The target is a bacterial HTH tetR-type domain-containing protein.

Target sequence: MGTMERRARDKAALRGRILDAAREIALREGFEGLTMRKLAAAVEYAPGTIYLHFAGRDAIARELCLEGYRALWTALEPAAAIADPRARLAALARAFVGFGLEQRELYRLILMEDPKLLDPLYRDRPIDDPDGPGTRAFLALVQAFADLGAAGPDRRAEVLLATLHGIVSLKLTCDRFLRTPADDLVEAALEREGAT

Starting minibinder sequence: GVTEEELIELFEVQAEIEDLLHELIKESDKKRRRRIKKKILELADEFTKKYNKVKKKGGISPEHELAIKYLLEKIEEVREEVKNE

Structure prediction before any mutation:
């Protein structure tokens, strides 16, 4: 392996280490805790070297959000493949809540951050493209309702998503006030939609 | 064109300013806030000199130009705060 090839491999490896360190910081402390100096210290490089790989903190935060949306889709993808639309909808709902409760820090990061704290991330550019993993997650719910013959499948999916998000977010923040187990809340939501 | 060392030197100043802006958001003591603001403005002059030299040579990505635009807007907010004290 030549010197030029080794340098290119080392540069790519550094970019990966920067993202890994950033992910650890963001999952522990949220995006507010992610600073370039903290990141540079974690990878043992000068802060200016980090900027050779990323335009700044907001660019890194955006990458982490996209990683989180991809993880969400990975959790939902097996459910989205179920042929029976009633079973598919139920499986999607259960997988969403399962993801949120099993990946608590990631869920908080991508779906519960104060919009004010994320303002630079959302101001001029959407985080997810039209074909991105977050959009795919929502459209899987829409398609399940459409396949069931529901009137207004988009709106039905939005209401269900809001309900599932409420279940997860309240369990993550106010658990002592919610006596019903999350699984039972999901089943109640599905019964309301006629999916069980 | 621009060298990696010239970019790193520019970005070191950017990083220092961004850290001080972060500290300023959290700081409530009037004397410490004033000290932080004055340091930001000193670094802003250094940053602008380095940025102008690098910009003439080319080599700053569109993504970095956007980040620098945001940084300069934040610096101007600090300058207005100091002007109005």
């Amino acid at each position: 392996m030549g010197t030029m090839e080794r340098r290119a491999r080392d540069k790519a490896a550094l970019r990966g280490r920067i993202l890994d360190a950033a992910r650890e910081i963001a999952l522990r402390e949220g995006f507010e805790g992610l600073t370039m100096r903290k990141l540079a210290a974690a990878v043992e490089y000068a802060p200016g070297t980090i900027y050779l790989h990323f335009a700044g903190r907001d660019a890194i935060a955006r990458e982490l959000c996209l990683e989180g949306y991809r993880a969400l889709w990975t959790a939902l993808e097996p459910a989205a493949a179920i042929a029976d639309p009633r079973a598919r909808l139920a499986a999607l709902a259960r997988a969403f809540v399962g993801f949120g409760l099993e990946q608590r820090e990631l869920y908080r990061l991508i779906l519960m951050e104060d919009p004010k704290l994320l303002d630079p991330l959302y101001r001029d550019r959407p985080i997810d493209d039209p074909d991105g993993p977050g959009t795919r997650a929502f459209l899987a719910l829409v398609q399940a309702f459409a396949d069931l013959g529901a009137a207004g499948p988009d709106r039905r999916a939005e209401v269900l998503l809001a309900t599932l998000h409420g279940i997860v977010s309240l369990k993550l923040t106010c658990d002592r006030f919610l006596r019903t187990p999350a699984d039972d809340l999901v089943e109640a939501a599905l019964e309301r939609e006629g999916a069980t | 064109g621009v060298t990696e060392e010239e970019l790193i030197e520019l970005f070191e100043v950017q990083a220092e300013i961004e850290d001080l802006l972060h500290e300023l958001i959290k700081e409530s003591d009037k004397k410490r806030r004033r000290r932080i603001k004055k340091k930001i403005l000193e670094l802003a002059d250094e940053f602008t000199k380095k940025y102008n030299k690098v910009k003439k040579k080319g080599g700053i990505s569109p993504e970095h130009e956007l980040a620098i635009k945001y940084l300069l807007e934040k610096i101007e907010e600090v300058r207005e705060e100091v002007k109005n004290e």

Every structure and every judgment about binding here comes from computation, not from experiment.

## Mutant 1: positions 12 and 63

Glu12→Leu/Glu63→Met scores about level with the starting design, which remains the template, the best design so far on which each mutant is built. In binder helix 1, Glu12 hydrogen-bonds to the backbone of target Gly48; leucine cannot, and rests on target Pro47 instead. In helix 3, Met63 touches target Ala55 as the glutamate does. Elsewhere, binder Gln14 gains a hydrogen bond to the Ala55 backbone while binder Asp19 loses its salt bridge to target Arg37, so gains and losses may cancel.

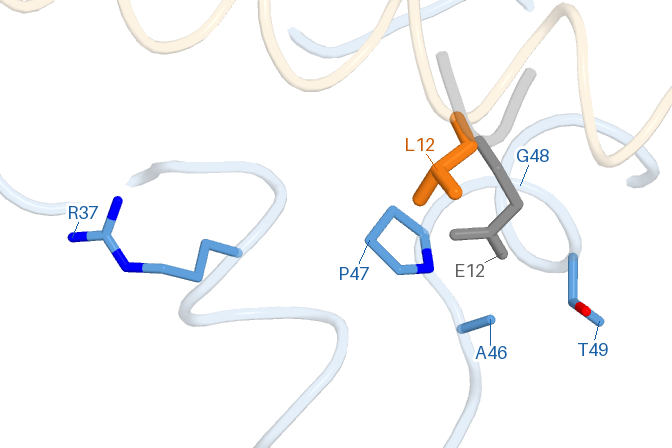
Glu12→Leu near target Pro47 and Gly48, with the old side chain gray, the new one orange and target residues blue. Here and below, any dashes link polar atoms that lie close in one sampled model; a bond that most other predictions lack is treated as absent in the text.

## Mutant 2: positions 7 and 11

Leu7→Lys/Phe11→Leu comes out behind in the prediction. In the template, helix 1 lays Leu7 against target Leu52, and Phe11 against target Gly48 and Tyr51. The charged Lys7 finds no lasting partner, the smaller Leu11 reaches only Tyr51, and binder Ile8 loses contact with Gly48 and Leu52. This nonpolar patch probably needs broad coverage, though the effects of the two replacements cannot be separated.

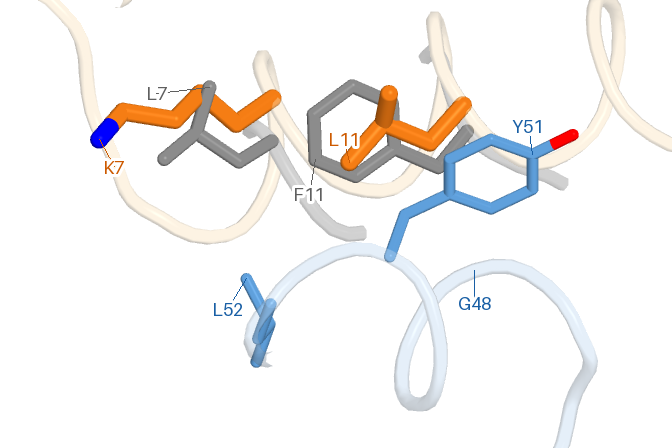
Leu7→Lys/Phe11→Leu beside target Gly48, Tyr51 and Leu52.

## Mutant 3: position 67

Ala67→Tyr leaves predicted affinity essentially unchanged and is not kept. Alanine, in helix 3, touches only target Ala55, whereas tyrosine also reaches target Gly56, Asp58, Asp119 and Tyr122. However, binder His64 loses its hydrogen bonds to the backbone of target Tyr51 and Phe54, which may offset the extra packing.

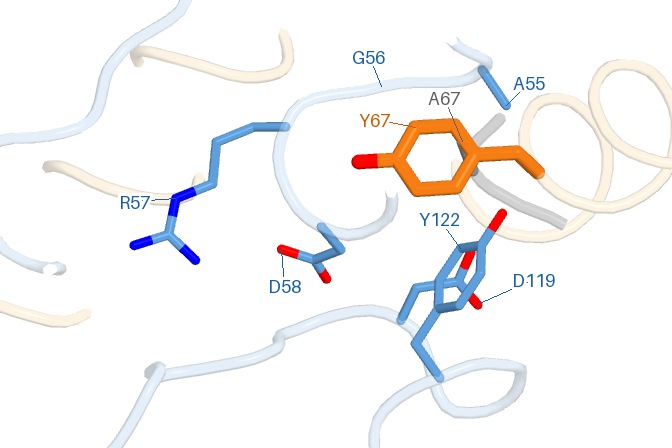
Ala67→Tyr with target Ala55, Gly56, Asp58, Asp119 and Tyr122.

## Mutant 4: positions 11 and 14

Phe11→Tyr/Gln14→Met outperforms the template in silico and takes its place. Tyr11 keeps the contacts with target Gly48 and Tyr51 and adds target Leu52. Met14 lies against Tyr51 as glutamine does, but its flexible, nonpolar side chain may suit an aromatic ring better. Farther along helix 1, Glu18 now meets target Arg57 and hydrogen-bonds to its backbone, although it also approaches the like charge of target Asp58. Either replacement, or both, could account for the gain.

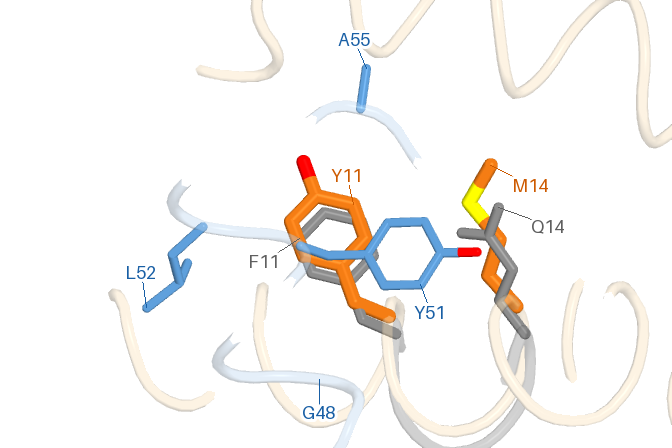
Phe11→Tyr/Gln14→Met beside target Gly48, Tyr51, Leu52 and Ala55.

## Mutant 5: position 48

Thr48→Ile ties with the new template in the prediction, so threonine stays. This binder position lies in helix 2, and neither side chain makes a persistent contact with the target, which fits the lack of effect.

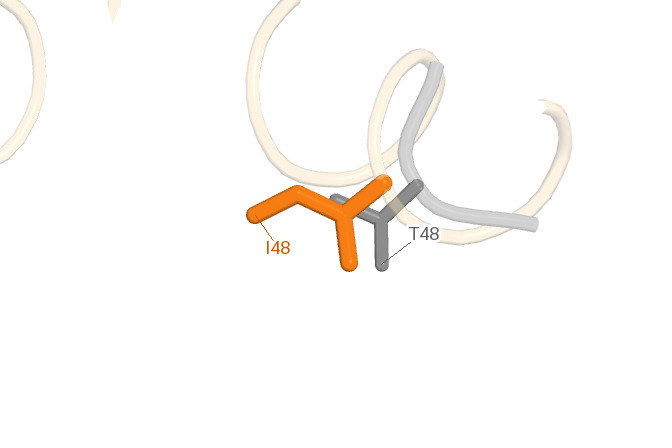
Thr48→Ile, with no target residue near enough to be drawn.

## Mutant 6: positions 12 and 14

With Glu12→Ile/Met14→Ile, predicted affinity decreases. In this template, Glu12 sits against target Pro47 and Gly48 and hydrogen-bonds to the Gly48 backbone; Ile12 only grazes Gly48. Ile14 still meets target Tyr51, though its branched shape may adapt less well than methionine. The lost hydrogen bond is an incomplete explanation, since mutant 1 gives it up with no net cost.

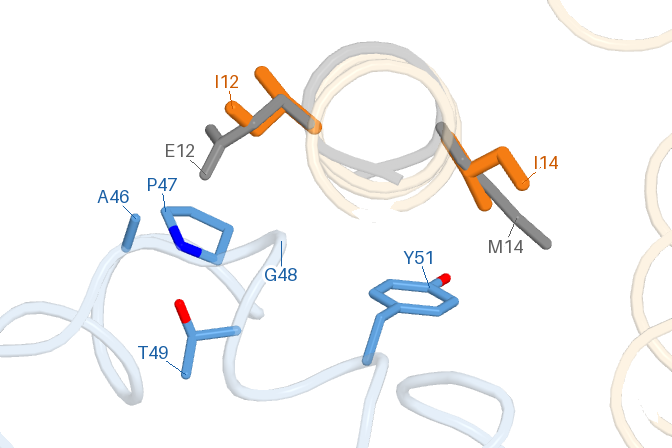
Glu12→Ile/Met14→Ile near target Pro47, Gly48 and Tyr51.

## Mutant 7: position 70

The Tyr70→Arg mutant is expected to be a stronger binder and becomes the template, carrying Tyr11 and Met14 with it. In helix 3, tyrosine simply rests against target Arg123 and Asp124. Arginine keeps the Arg123 contact and forms a salt bridge with Asp124, an attraction that apparently outweighs having two positive side chains close together. Binder Leu7 also regains contact with target Leu52.

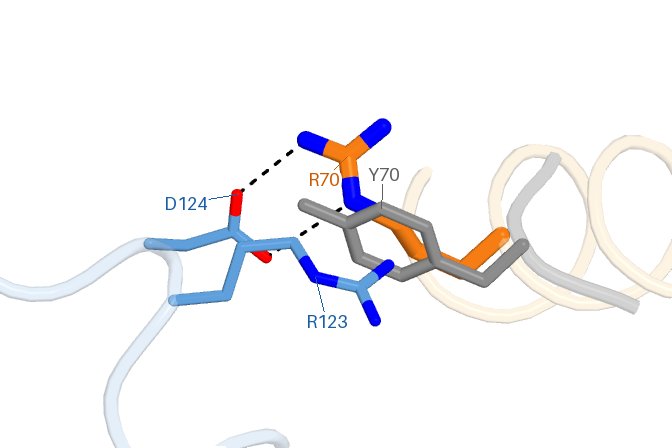
Tyr70→Arg beside target Arg123 and Asp124.

## Mutant 8: positions 12 and 67

Glu12→Ser/Ala67→Val scores below the template. Serine preserves the hydrogen bond to the target Gly48 backbone but loses the packing against that residue and target Pro47. Valine touches target Tyr122 in place of Ala55. Binder His22 and His64 also lose hydrogen bonds to the backbone of target Phe31 and Phe54, respectively, and binder Leu66 leaves target Asp124. The cost could come from either replacement.

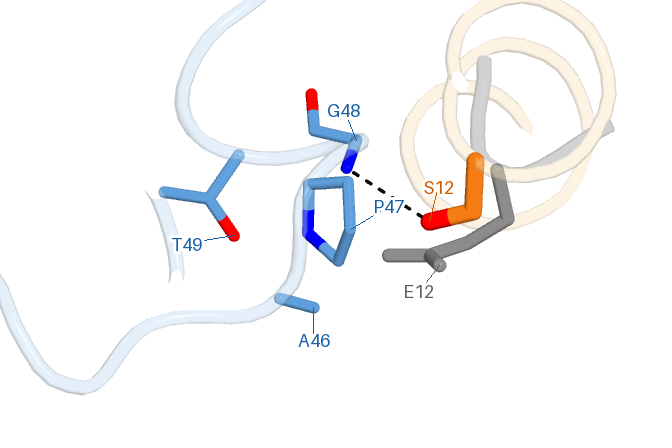
Glu12→Ser near target Ala46, Pro47, Gly48 and Thr49.

## Mutant 9: position 18

Glu18→Asp makes no appreciable difference in silico, and the template keeps glutamate. The shorter acid still hydrogen-bonds to target Tyr51 and the backbone of target Arg57, while its packing shifts from target Gly56 and Arg57 to Tyr51. Those two bonds may matter more than side-chain length. Binder His64 loses its bond to target Phe54 with no evident net penalty.

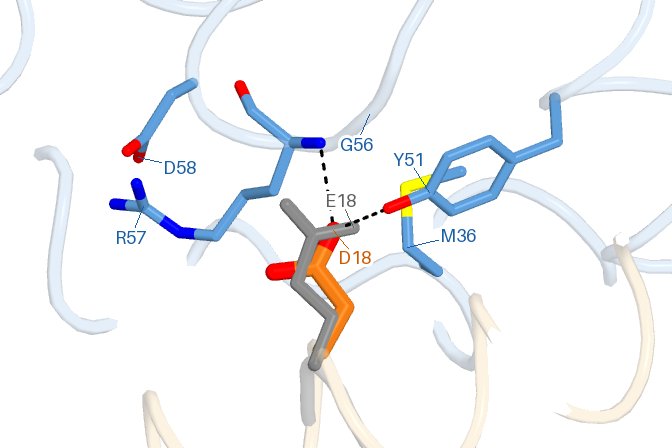
Glu18→Asp among target Tyr51, Gly56, Arg57 and Asp58.

## Mutant 10: positions 48 and 67

Thr48→Ile/Ala67→Val underperforms in silico. Binder Ile48 again stays clear of the target, while Val67 touches target Ala55 and Tyr122. Binder Arg70 and Lys74 gain salt bridges to target Asp119, but in helix 1, Ala15 leaves target Met36 and Glu18 loses its hydrogen bond to target Tyr51. Because Thr48→Ile alone is neutral on the previous template, valine is the likelier cause, perhaps by altering how the helices sit.

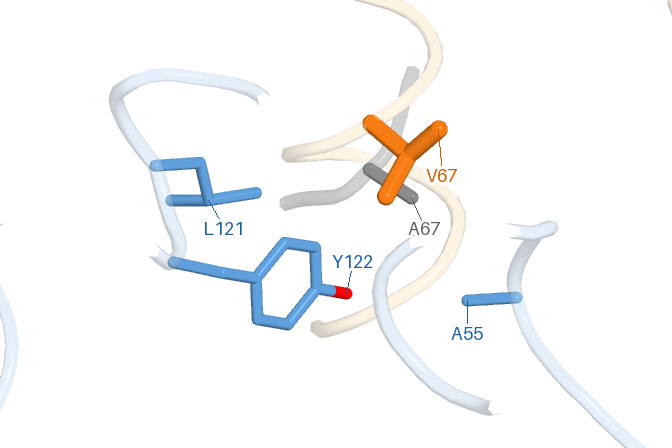
Ala67→Val with target Ala55, Leu121 and Tyr122.

## Mutant 11: position 25

Predicted affinity decreases with Ile25→Ala. Isoleucine, late in helix 1, leans on target Lys116, whose long side chain offers nonpolar surface as well as charge. Alanine loses that contact. Binder Ala15 also parts from target Met36, and binder Glu18 from target Gly56 and the Arg57 backbone, suggesting that Ile25 helps hold the helix in position.

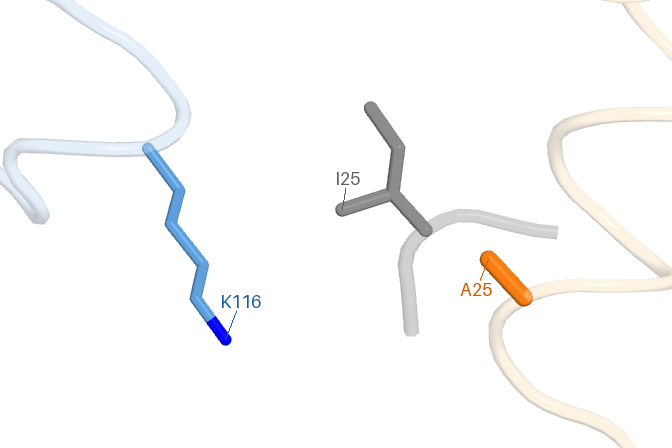
Ile25→Ala beside target Lys116.

## Mutant 12: position 67

Ala67→Tyr, now made on the template carrying Tyr11, Met14 and Arg70, comes out behind in the prediction. Beyond alanine's contact with target Ala55, the ring reaches target Gly56 and Tyr51 and hydrogen-bonds to the latter. Binder Glu18 loses its contacts with those same two residues, so tyrosine appears to compete with it. The same replacement is neutral in mutant 3, showing how an outcome depends on the surrounding design.

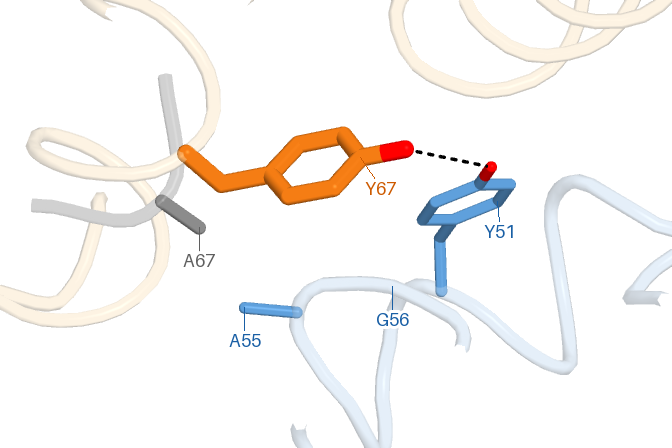
Ala67→Tyr beside target Tyr51, Ala55 and Gly56.

## Mutant 13: positions 25 and 70

The Ile25→Ala/Arg70→Tyr mutant is expected to be a weaker binder than the template. Position 25 again lets go of target Lys116, and Tyr70 settles on target Asp119 and Pro120, giving up the salt bridge to target Asp124. Mutants 7 and 11 suggest that both replacements contribute.

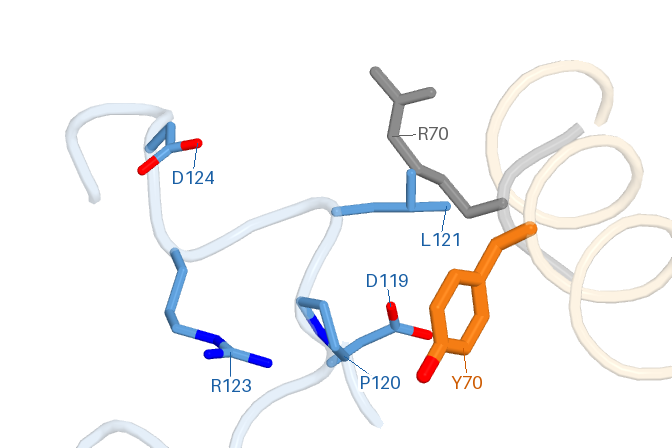
Arg70→Tyr with target Asp119, Pro120, Arg123 and Asp124.

## Mutant 14: position 4

Glu4→Met scores on a par with the template and is not carried forward. Both side chains touch target Leu52 from the beginning of helix 1. Binder Leu7 loses its own contact with Leu52, while binder Ile25 picks up target Leu117. A more hydrophobic residue at this edge seems to offer no net benefit.

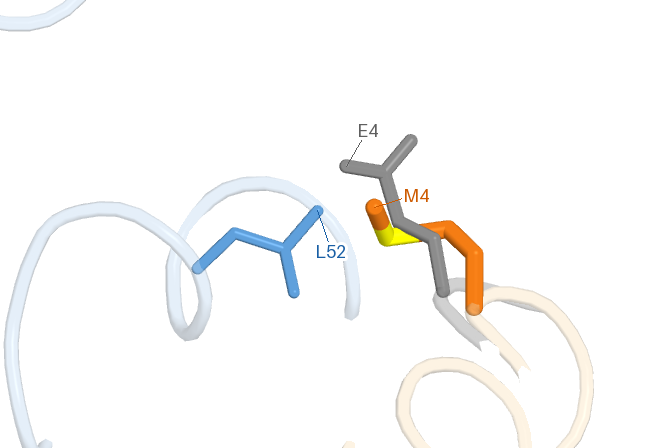
Glu4→Met beside target Leu52.

## Mutant 15: positions 16 and 63

Glu16→Arg/Glu63→His scores far below the template. Neither residue at binder position 16 holds a target contact, and His63 only brushes target Ala55, where glutamate packs against it. Binder Ala15 shifts from target Met36 to Pro47, and binder Glu18 loses target Gly56 and the Arg57 backbone. Milder setbacks show similar losses, so the contacts do not explain the size of this one. Removing two acids and adding an arginine may have wider electrostatic effects.

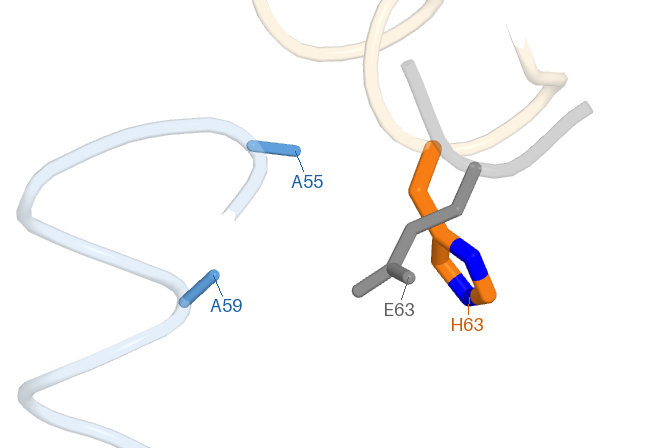
Glu63→His near target Ala55 and Ala59.

## Mutant 16: position 19

Asp19→Gln underperforms the template in silico. Aspartate, in helix 1, nestles against target Thr35 and Met36 and hydrogen-bonds to the backbone of target Met36 and Arg37. The longer, neutral glutamine merely touches Arg37, and binder Ala15 and Glu18 lose contacts too. A short carboxylate is a good partner for backbone NH groups at the start of a helix, which is probably its role here.

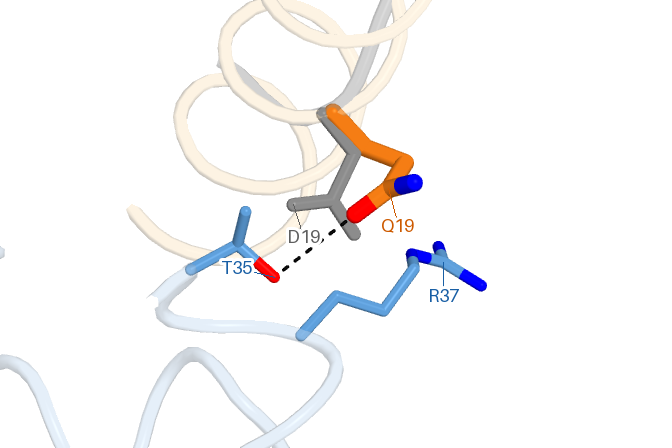
Asp19→Gln near target Thr35 and Arg37, with the old binder superimposed on the new pose.

## Mutant 17: position 66

With Leu66→Glu, the design falls behind in the prediction. Leucine, in helix 3, lies against target Asp124, whereas glutamate makes no stable contact, plausibly because the two acids repel. Binder His22 and His64 also lose their respective hydrogen bonds to the backbone of target Phe31 and Phe54.

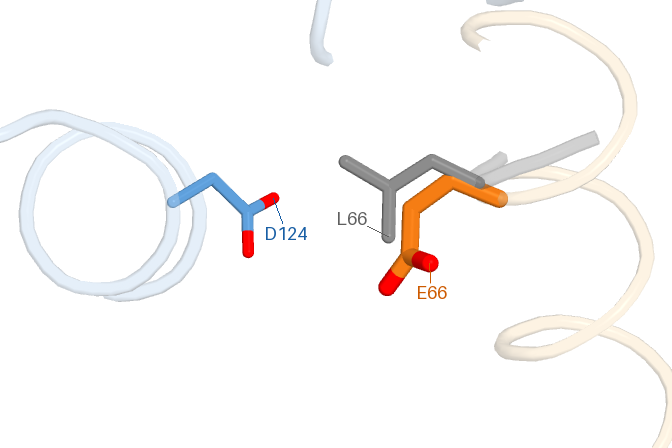
Leu66→Glu beside target Asp124.

## The final design

The best design overall is mutant 7, which carries Phe11→Tyr/Gln14→Met/Tyr70→Arg and comes out far ahead of the starting design in the prediction. Its interface is modelled with confidence.

Final sequence: GVTEEELIELYEVMAEIEDLLHELIKESDKKRRRRIKKKILELADEFTKKYNKVKKKGGISPEHELAIKRLLEKIEEVREEVKNE

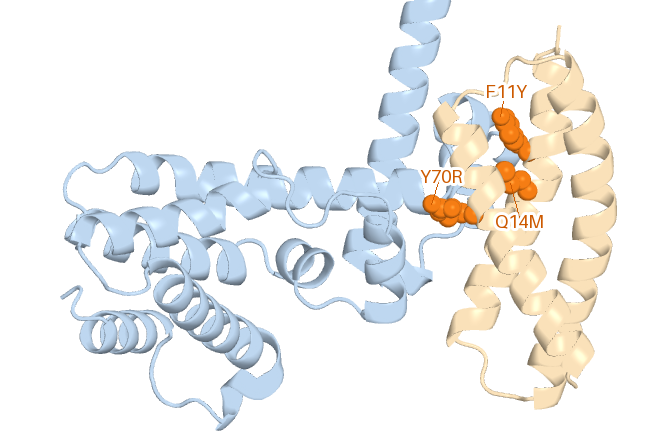
The whole final complex, with the target pale blue, the binder pale orange and the side chains that differ from the start as orange spheres.

## What the target wants from a binder

The predictions favor a helix 1 that covers target Gly48, Tyr51 and Leu52 with sizeable nonpolar or aromatic side chains, here Leu7, Ile8, Tyr11 and Met14, with Glu12 alongside on target Pro47 and Gly48. Farther along, they favor polar groups that reach the target backbone: either acid at binder position 18, which also bonds to Tyr51, and aspartate at 19. Binder Ile25 supplies nonpolar bulk against target Lys116.

On helix 3, the favored residues are arginine at 70 to pair with target Asp124, leucine at 66 against the same residue, and a small alanine at 67. Binder His22 and His64 add hydrogen bonds to the target backbone, and binder Lys26 and Lys74 form salt bridges with target Glu32 and Asp58, respectively, although no mutant tests these four directly.

The predictions argue against thinning the nonpolar face of helix 1, shortening Ile25, putting glutamine at 19 or placing an acid at 66. Enlarging Ala67 is neutral at best, and Glu16→Arg/Glu63→His is the costliest change, for uncertain reasons. Added contacts often bring no predicted benefit when existing ones are lost, especially those of binder Ala15 and Glu18, so each replacement is best judged across the whole interface.